The target is A3H66_02195, a UPF0102 family protein from the Patescibacteria group; the sequence used may represent a single domain. Its binding site runs along several strands and neighbouring loops, with a helix contributing at one side, and presents acidic, basic and hydrophobic side chains.

Target sequence: MSHNQAIGEFGEKLAKNYLIKQGYKIVDLNIKLSHQELDIVARKNGLTVFIEVKTRISQIYGPAEEAFALAKSNRFKRGIEMFIKNNKISADDIRADLIAVDINRLKKTAKIKHFKDIL

The starting design is a minibinder of 73 residues: MTAFEMFLRLYEELEEEFGELPPIEVLKRVFDKILARHGGDVEAAAAVFRRRRVGLMDLPDDPEVTVPLRPRQ

Backbone model:
């Protein structure tokens, strides 16, 4: 497992634990749908929420603008469309979110920022 | 009833039920997305919006938390 893969998997674990503490029920993790991938699928308040996780090791949190651009990629949108079709979920009952995880190795902490309804 | 008039009615219903609401422009964006998905059918969009109302209260909060790095949980 590469260094970048391990960092990404760790960030996704932190995001998952954060979501559980915020009252989300985790439905699926790291779903591969043909050429698309979904990081986290969760439920809260009658919604199915699709969460893209972006993890970095930084002394300074990167700009939210860059994170939003990546989360709005056509692959994320197509993965959502495939998931809801395959599971017969109404497009009316979903939300797409971004979680940015910024790991600070010096402080031994992670900053988690949750951007809701990004699409 | 126009889509705008319906949205204002829905907003008043939310305000009465929940008090403090997400920013009106956030709620309007959600309503407009639903309306577009339903081909401009105002009554259909309103039904969806009402069904989702509790989840709408989740929207104003873009939380930021700091957690310690931990061994596996």
């Amino acid at each position: 497992m590469s260094h970048n893969q391990a960092i990404g998997e760790f960030g996704e674990k932190l995001a998952k634990n954060y979501l559980i503490k915020q009252g989300y029920k985790i439905v699926d993790l790291n779903i591969k749908l043909s050429h698309q991938e979904l990081d986290i699928v969760a439920r809260k308040n009658g919604l199915t929420v699709f969460i893209e996780v972006k993890t970095r090791i930084s002394q300074i949190y990167g700009p939210a603008e860059e994170a939003f651009a990546l989360a709005k990629s056509n692959r994320f949108k197509r993965g959502i469309e495939m998931f809801i079709k395959n599971n017969k979920i109404s497009a009316d009952d979903i939300r797409a979110d971004l979680i940015a995880v910024d790991i600070n190795r010096l402080k031994k902490t992670a900053k988690i920022k949750h951007f809701k309804d990004i699409l | 009833m126009t889509a705008f008039e319906m949205f204002l009615r829905l907003y008043e219903e939310l305000e009465e039920e929940f008090g403090e609401l997400p920013p009106i422009e956030v709620l309007k964006r959600v309503f407009d997305k639903i309306l577009a998905r339903h081909g401009g059918d105002v009554e259909a969009a309103a039904a969806v919006f009402r069904r989702r109302r509790v989840g709408l209260m989740d929207l104003p909060d873009d939380p930021e938390v700091t957690v310690p790095l931990r061994p596996r949980q």

Nothing here is measured experimentally: both the structures and the effects on binding are computed predictions.

At the start, the binder's second and third helices face target residues including Asp92, Asp93, Lys116 and Asp117. A short binder strand and its flanking loops run alongside the target from Lys108 to His114. Each step edits the working design, meaning the best binder so far.

## Step 1: Val42→Ile

Val42→Ile, in the binder's third helix, is predicted to be neutral. Neither valine nor the slightly larger isoleucine makes a lasting contact with the target, so the extra carbon adds nothing to the interface. The starting binder remains the working design.

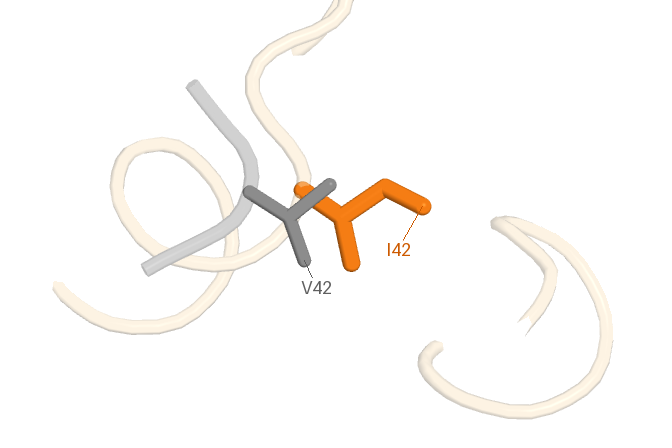
Val42→Ile is shown with the old side chain gray and the new one orange; target residues, blue in close-ups, are too distant to appear here. Each close-up shows one of several predicted models, with close polar atoms joined by dashes; the text counts only contacts that most of the models share.

## Step 2: Pro63→Asp

With Pro63→Asp, predicted affinity is essentially unchanged. This loop position keeps its backbone hydrogen bond to target His114, but trades packing against that histidine for a salt bridge to target Lys116. Gain and loss may roughly cancel, and proline stays.

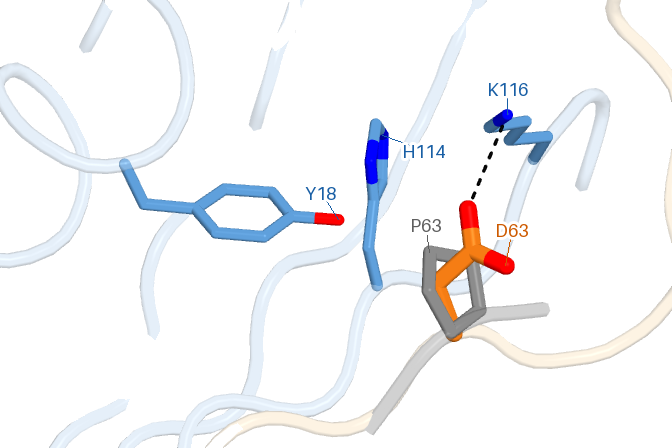
Pro63→Asp is shown with target Tyr18, His114 and Lys116.

## Step 3: Glu12→Arg

Glu12→Arg, in the first helix, increases predicted affinity. Neither side chain steadily touches the target. Elsewhere, binder Asp58 gains packing against target Lys44, while binder Asp61 loses a backbone hydrogen bond to target Lys116 and binder Val65 loses packing against target Ile112. These shifts do not explain the improvement. Arg12 enters the working design.

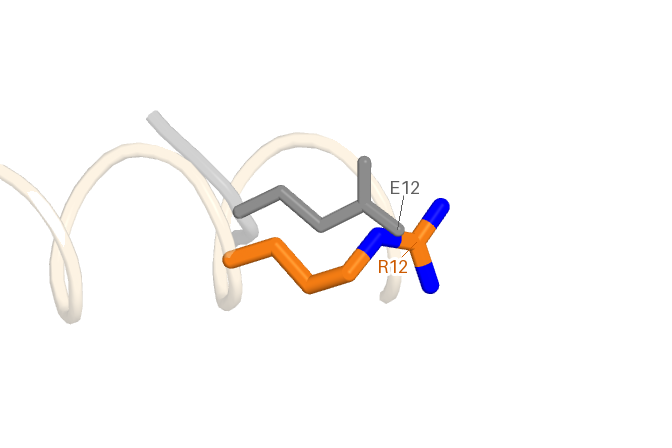
Glu12→Arg is shown with no target residue near enough to draw.

## Step 4: Val26→Arg

The modelled interaction gets much stronger with Val26→Arg, in the second helix. Valine has no stable target contact, whereas the longer arginine donates a hydrogen bond to the backbone of target Lys116. Nearby, binder Arg29 gains a salt bridge to target Asp117 and hydrogen bonds to the target backbone at Asp117 and Leu119, although binder Pro63 lets go of target His114.

A long, positive side chain plausibly suits this end of the target, which offers backbone oxygens and an acidic side chain. Arg26 is carried forward.

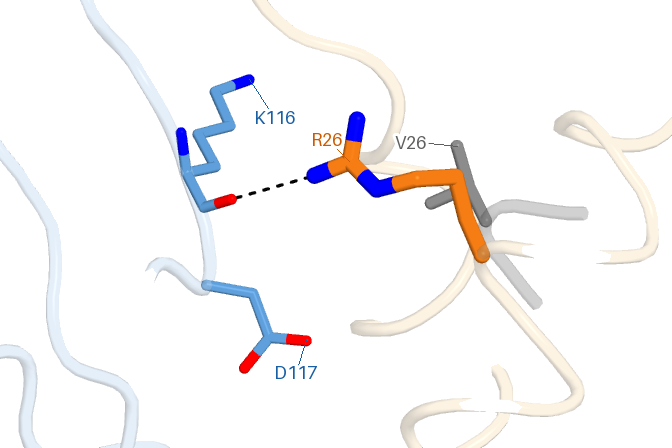
Val26→Arg is shown beside target Lys116 and Asp117.

## Step 5: Val67→Ile

Val67→Ile leaves the modelled interaction about as strong as before. This strand residue keeps its backbone hydrogen bond and packing with target Ala110, while its side chain exchanges target Ile112 for Leu14. Binder Leu69 likewise exchanges target Ile103 for Leu14. Hydrophobic contact seems merely redistributed, and the edit is not kept.

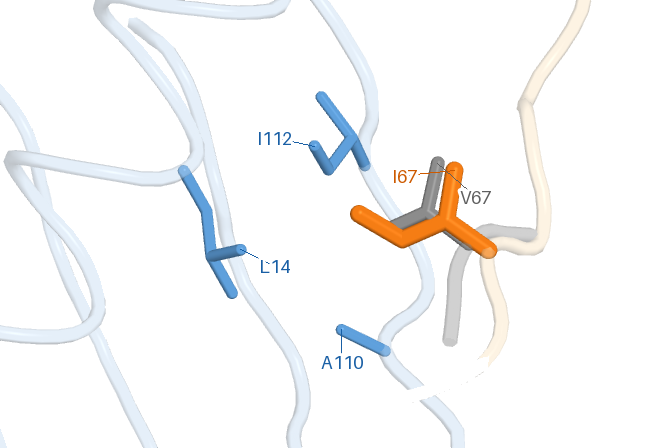
Val67→Ile is shown among target Leu14, Ala110 and Ile112.

## Step 6: Asp62→Tyr

Predicted affinity decreases with Asp62→Tyr, in the loop before the binder's strand. Aspartate forms a salt bridge to target Lys116, a hydrogen bond to target Tyr18 and a backbone hydrogen bond to target Lys113. Tyrosine gives these up to lie against target His114 and Phe115.

Ring packing apparently fails to replace the polar contacts in this lysine-rich region, even with a new salt bridge from binder Glu64 to target Lys113. Asp62 stays.

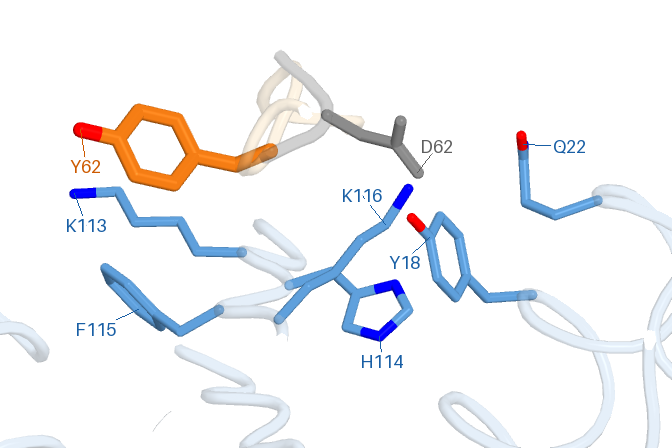
Asp62→Tyr is shown with target Tyr18, Gln22 and Lys113 through Lys116.

## Step 7: Val67→Leu + Leu69→Glu

Together, Val67→Leu + Leu69→Glu are predicted to be strongly deleterious. Both positions keep their backbone hydrogen bonds. Binder Leu67 still touches target Ile112 but no longer packs against Ala110. In the following loop, the original leucine nestles among target Phe10, Ile103, Lys108, Thr109 and Ala110; glutamate retains only Phe10 and Lys108.

Placing a carboxylate against a largely hydrophobic patch is a likely cost, though neither edit is tested alone. Both are discarded.

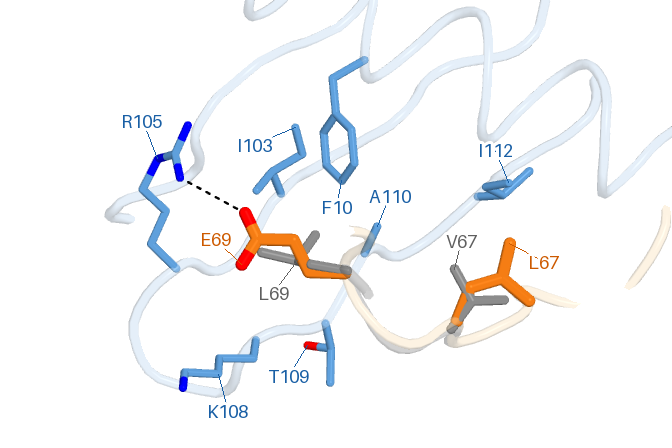
Val67→Leu + Leu69→Glu are shown with target residues including Phe10, Ile103, Lys108, Ala110 and Ile112.

## Step 8: Glu64→Ala

Glu64→Ala makes little difference to predicted affinity. In the working design, this strand glutamate rests against target Lys111 without a salt bridge, and alanine can touch both Lys111 and Lys113 of the target. The charge appears dispensable, but removing it brings no advantage, so Glu64 remains.

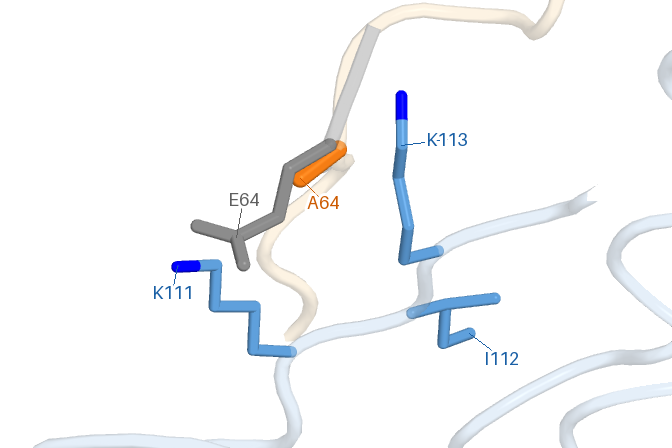
Glu64→Ala is shown alongside target Lys111, Ile112 and Lys113.

## Step 9: Arg51→His

With Arg51→His, in the third helix, the modelled interaction gets weaker. Arginine forms a salt bridge to target Asp93, which histidine only grazes. Being shorter and mostly uncharged at neutral pH, histidine probably lacks both the reach and the charge for this pairing. Arg51 is retained.

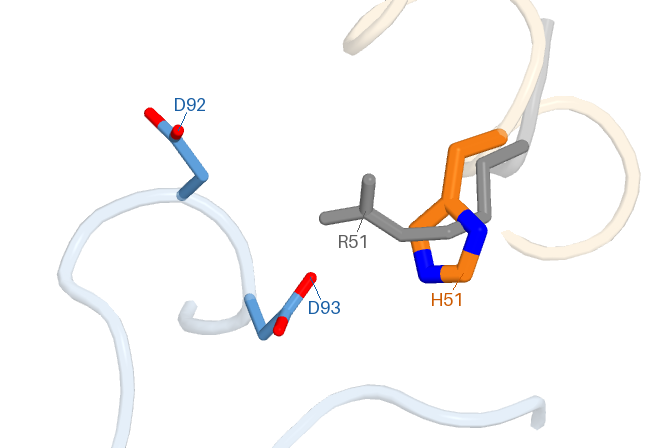
Arg51→His is shown near target Asp92 and Asp93.

## Step 10: His38→Arg + Asp58→Tyr

His38→Arg + Asp58→Tyr sharply decreases predicted affinity. Beforehand, His38 in the binder's second helix touches and hydrogen-bonds to target Asp92. Asp58, in the third helix, hydrogen-bonds to target Tyr24 and forms salt bridges with target Lys44, Arg95 and Lys116.

The variant cannot be placed reliably on the target, so its contacts are unknown. Removing an acid from that basic cluster could be costly, as could crowding at position 38, but the effects cannot be separated. Neither edit is adopted.

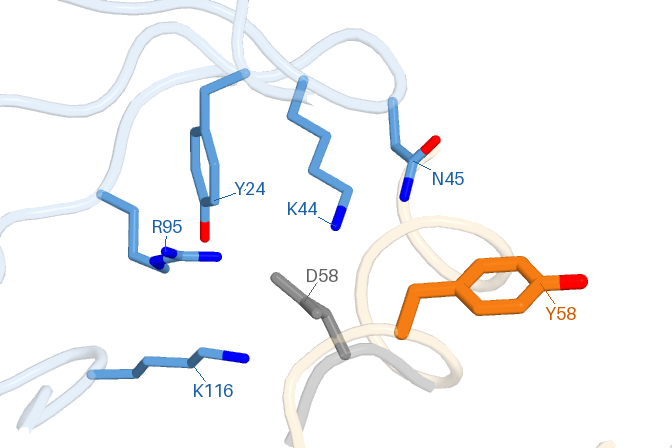
Asp58→Tyr is shown with target Tyr24, Lys44, Asn45, Arg95 and Lys116.

## Step 11: Arg37→His + Asp62→Tyr

The pair Arg37→His + Asp62→Tyr makes the modelled interaction much weaker. From the second helix, Arg37 forms a salt bridge to target Asp92 and a hydrogen bond to the backbone of target Ala91, lying against both. Histidine keeps only the packing with Ala91. Binder Tyr62 again forfeits the aspartate's polar contacts, this time touching target Phe115.

Asp62→Tyr alone is less damaging in step 6, which suggests that losing Arg37 adds its own penalty. The working design is unchanged.

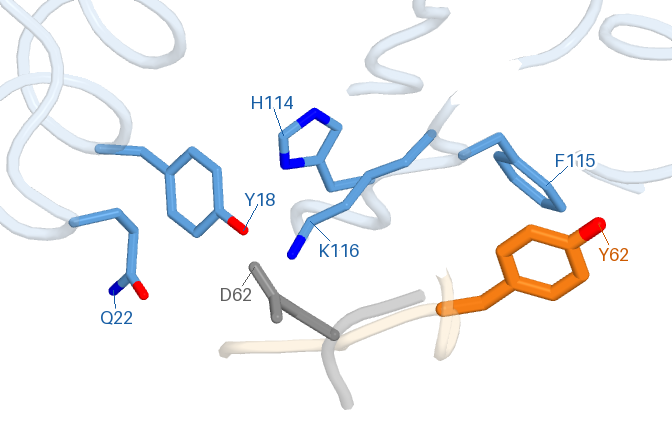
Asp62→Tyr is shown with target Tyr18, Gln22, His114, Phe115 and Lys116.

## Step 12: Arg29→Asn

Arg29→Asn, also in the second helix, is predicted to be neutral. Arginine's salt bridge to target Asp117 and its hydrogen bonds to the target backbone at Asp117 and Leu119 disappear, leaving asparagine just brushing Asp117. The contacts do not explain this tolerance, but it cautions against crediting Arg29 with the gain in step 4. The edit is not carried forward.

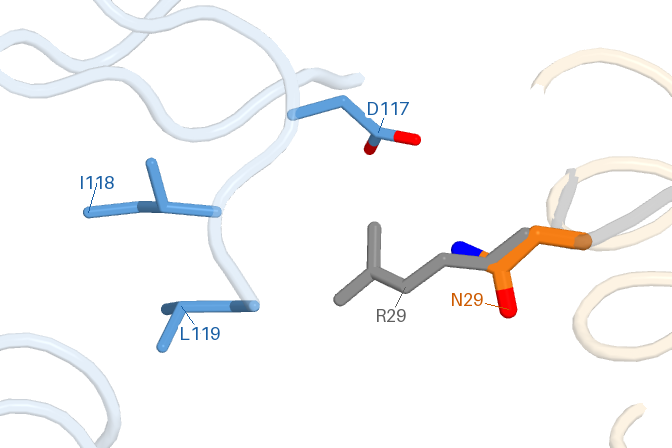
Arg29→Asn is shown beside target Asp117, Ile118 and Leu119.

## Step 13: Arg52→Glu

Predicted affinity decreases greatly with Arg52→Glu, in the third helix. Arginine lies against target Leu47 and donates a hydrogen bond to the backbone of target Asp92. No dependable bound arrangement emerges for the variant. Glutamate cannot donate that bond and would bring negative charge near target Asp92 and Asp93, which may account for the loss. Arg52 stays.

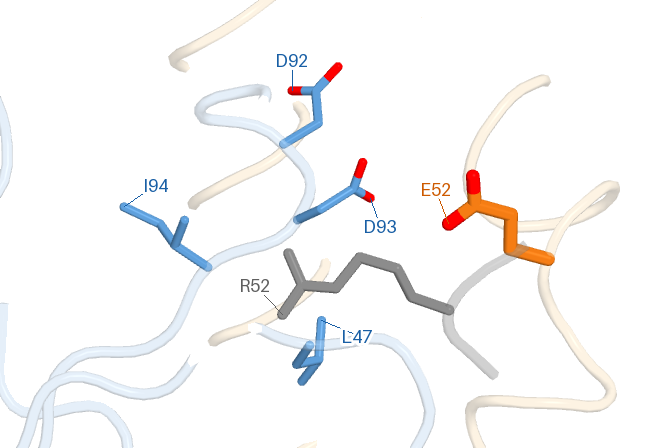
Arg52→Glu is shown with the variant superimposed on the earlier design's pose, near target Leu47, Asp92, Asp93 and Ile94.

## Step 14: Val48→Asn

Val48→Asn, a helical turn away, is predicted to be highly deleterious. Valine sits against target Asp92, and asparagine keeps that contact while adding a hydrogen bond. However, binder His38 loses its packing with target Asp92, and binder Arg52 its packing with target Leu47.

A polar group must shed water to form an interface hydrogen bond, so the new bond may be worth too little to offset the disturbed neighbours. The working design keeps Val48.

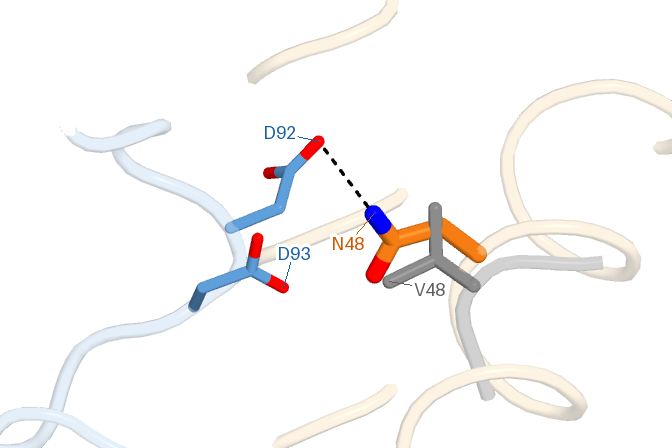
Val48→Asn is shown next to target Asp92 and Asp93.

## Step 15: Leu59→Ala

After Leu59→Ala, at the end of the third helix, the modelled interaction is far weaker. Leucine leans on target Asp117 in the working design; alanine instead makes a backbone hydrogen bond to target Lys116. Binder Arg26 also loses its hydrogen bond to target Lys116, and binder Arg29 its bonds to target Asp117. Leucine's bulk may help seat this whole part of the interface, and it is retained.

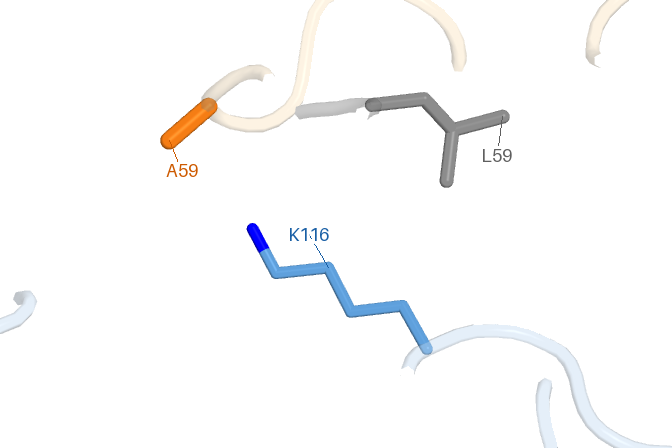
Leu59→Ala is shown near target Lys116, with the old binder superimposed on the new pose.

## Step 16: Arg52→Tyr

Arg52→Tyr causes a large decrease in predicted affinity. Tyrosine preserves the contact with target Leu47, and it touches and hydrogen-bonds to target Asp93, but the bond to the backbone of target Asp92 is gone. Since both an acidic and a neutral replacement fare badly, repulsion alone cannot explain this position. Arginine's positive charge and its reach to the backbone probably matter, and it stays.

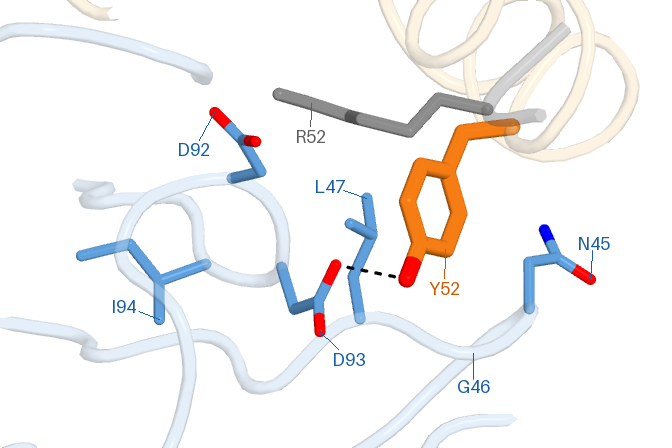
Arg52→Tyr is shown with target residues including Asn45, Leu47, Asp92 and Asp93.

## Step 17: Leu69→Tyr

Predicted affinity holds about level with Leu69→Tyr. Tyrosine keeps the backbone hydrogen bond to target Lys108 and covers much the same patch, including target Phe10 and Ile103, while exchanging target Ala110 for Arg105. The site seems to accept either an aliphatic or an aromatic surface. Leu69 remains in the working design.

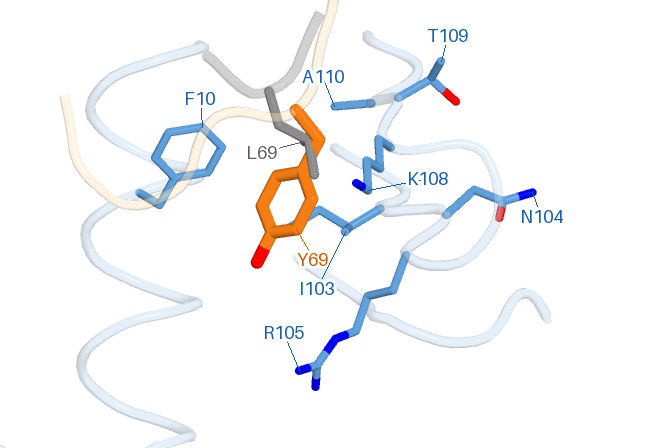
Leu69→Tyr is shown with target residues including Phe10, Ile103, Arg105, Lys108 and Thr109.

## Step 18: Gly55→Ser + Pro60→Arg

Gly55→Ser + Pro60→Arg is predicted to be beneficial. In the third helix, glycine hardly reaches target Asn45, whereas serine rests against target Leu47. In the following loop, proline skims target Lys116 and arginine has no persistent target contact.

The loop's contacts also rearrange. Binder Asp61 takes over the salt bridge to target Lys116 from binder Asp62, which loses its hydrogen bond to target Tyr18 and settles against target His114. Added packing, a loop freed from proline's constraint, or both could be responsible. Both edits are kept.

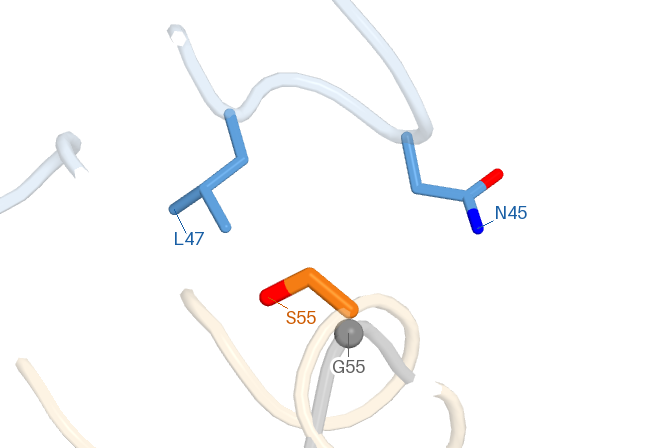
Gly55→Ser is shown beside target Asn45 and Leu47.

## What the target wants from a binder

The best design carries Glu12→Arg + Val26→Arg + Gly55→Ser + Pro60→Arg. Its predicted affinity is far above that of the start, and its interface is modelled with confidence.

Final sequence: MTAFEMFLRLYRELEEEFGELPPIERLKRVFDKILARHGGDVEAAAAVFRRRRVSLMDLRDDPEVTVPLRPRQ

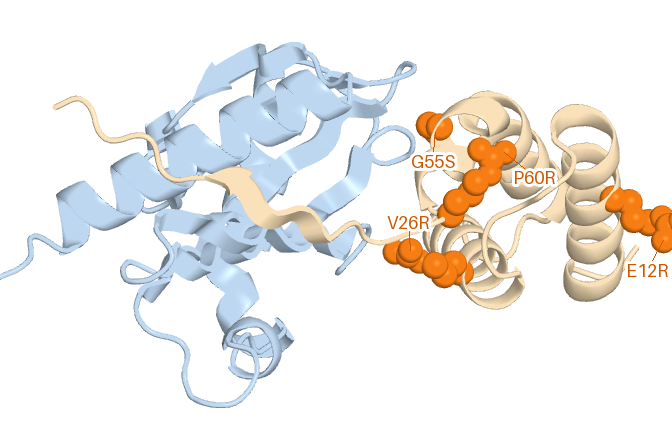
The whole final complex is shown with the target pale blue, the binder pale orange and the side chains that differ from the start as orange spheres.

The predictions favor long, positive side chains facing the target's acidic loops and nearby backbone: binder Arg37, Arg51 and Arg52 around target Asp92 and Asp93, and binder Arg26 at the backbone of target Lys116. Binder Lys33 also pairs with target Asp117, though it is never varied. The target's basic side chains are met by binder acids, with Asp58 at Lys44, Arg95 and Lys116, and Asp61 or Asp62 at Lys116. The evidence for Asp58 comes from its contacts and a paired edit.

They also favor nonpolar support from binder Val48 and Leu59, a strand paired to the target backbone through binder Val65 and Val67, and leucine or tyrosine at position 69 over target Phe10 and Ile103. Arg12 is favored without a clear contact explanation, and Ser55 and Arg60 are supported only as a pair. Binder positions 29, 42, 63 and 64 tolerate the replacements tried.

The predictions argue against replacing the arginines around target Asp92 and Asp93, putting asparagine at binder position 48, shrinking Leu59 to alanine or placing tyrosine at 62. Less certainly, they also disfavor an acid at 69 and the loss of the acid at 58.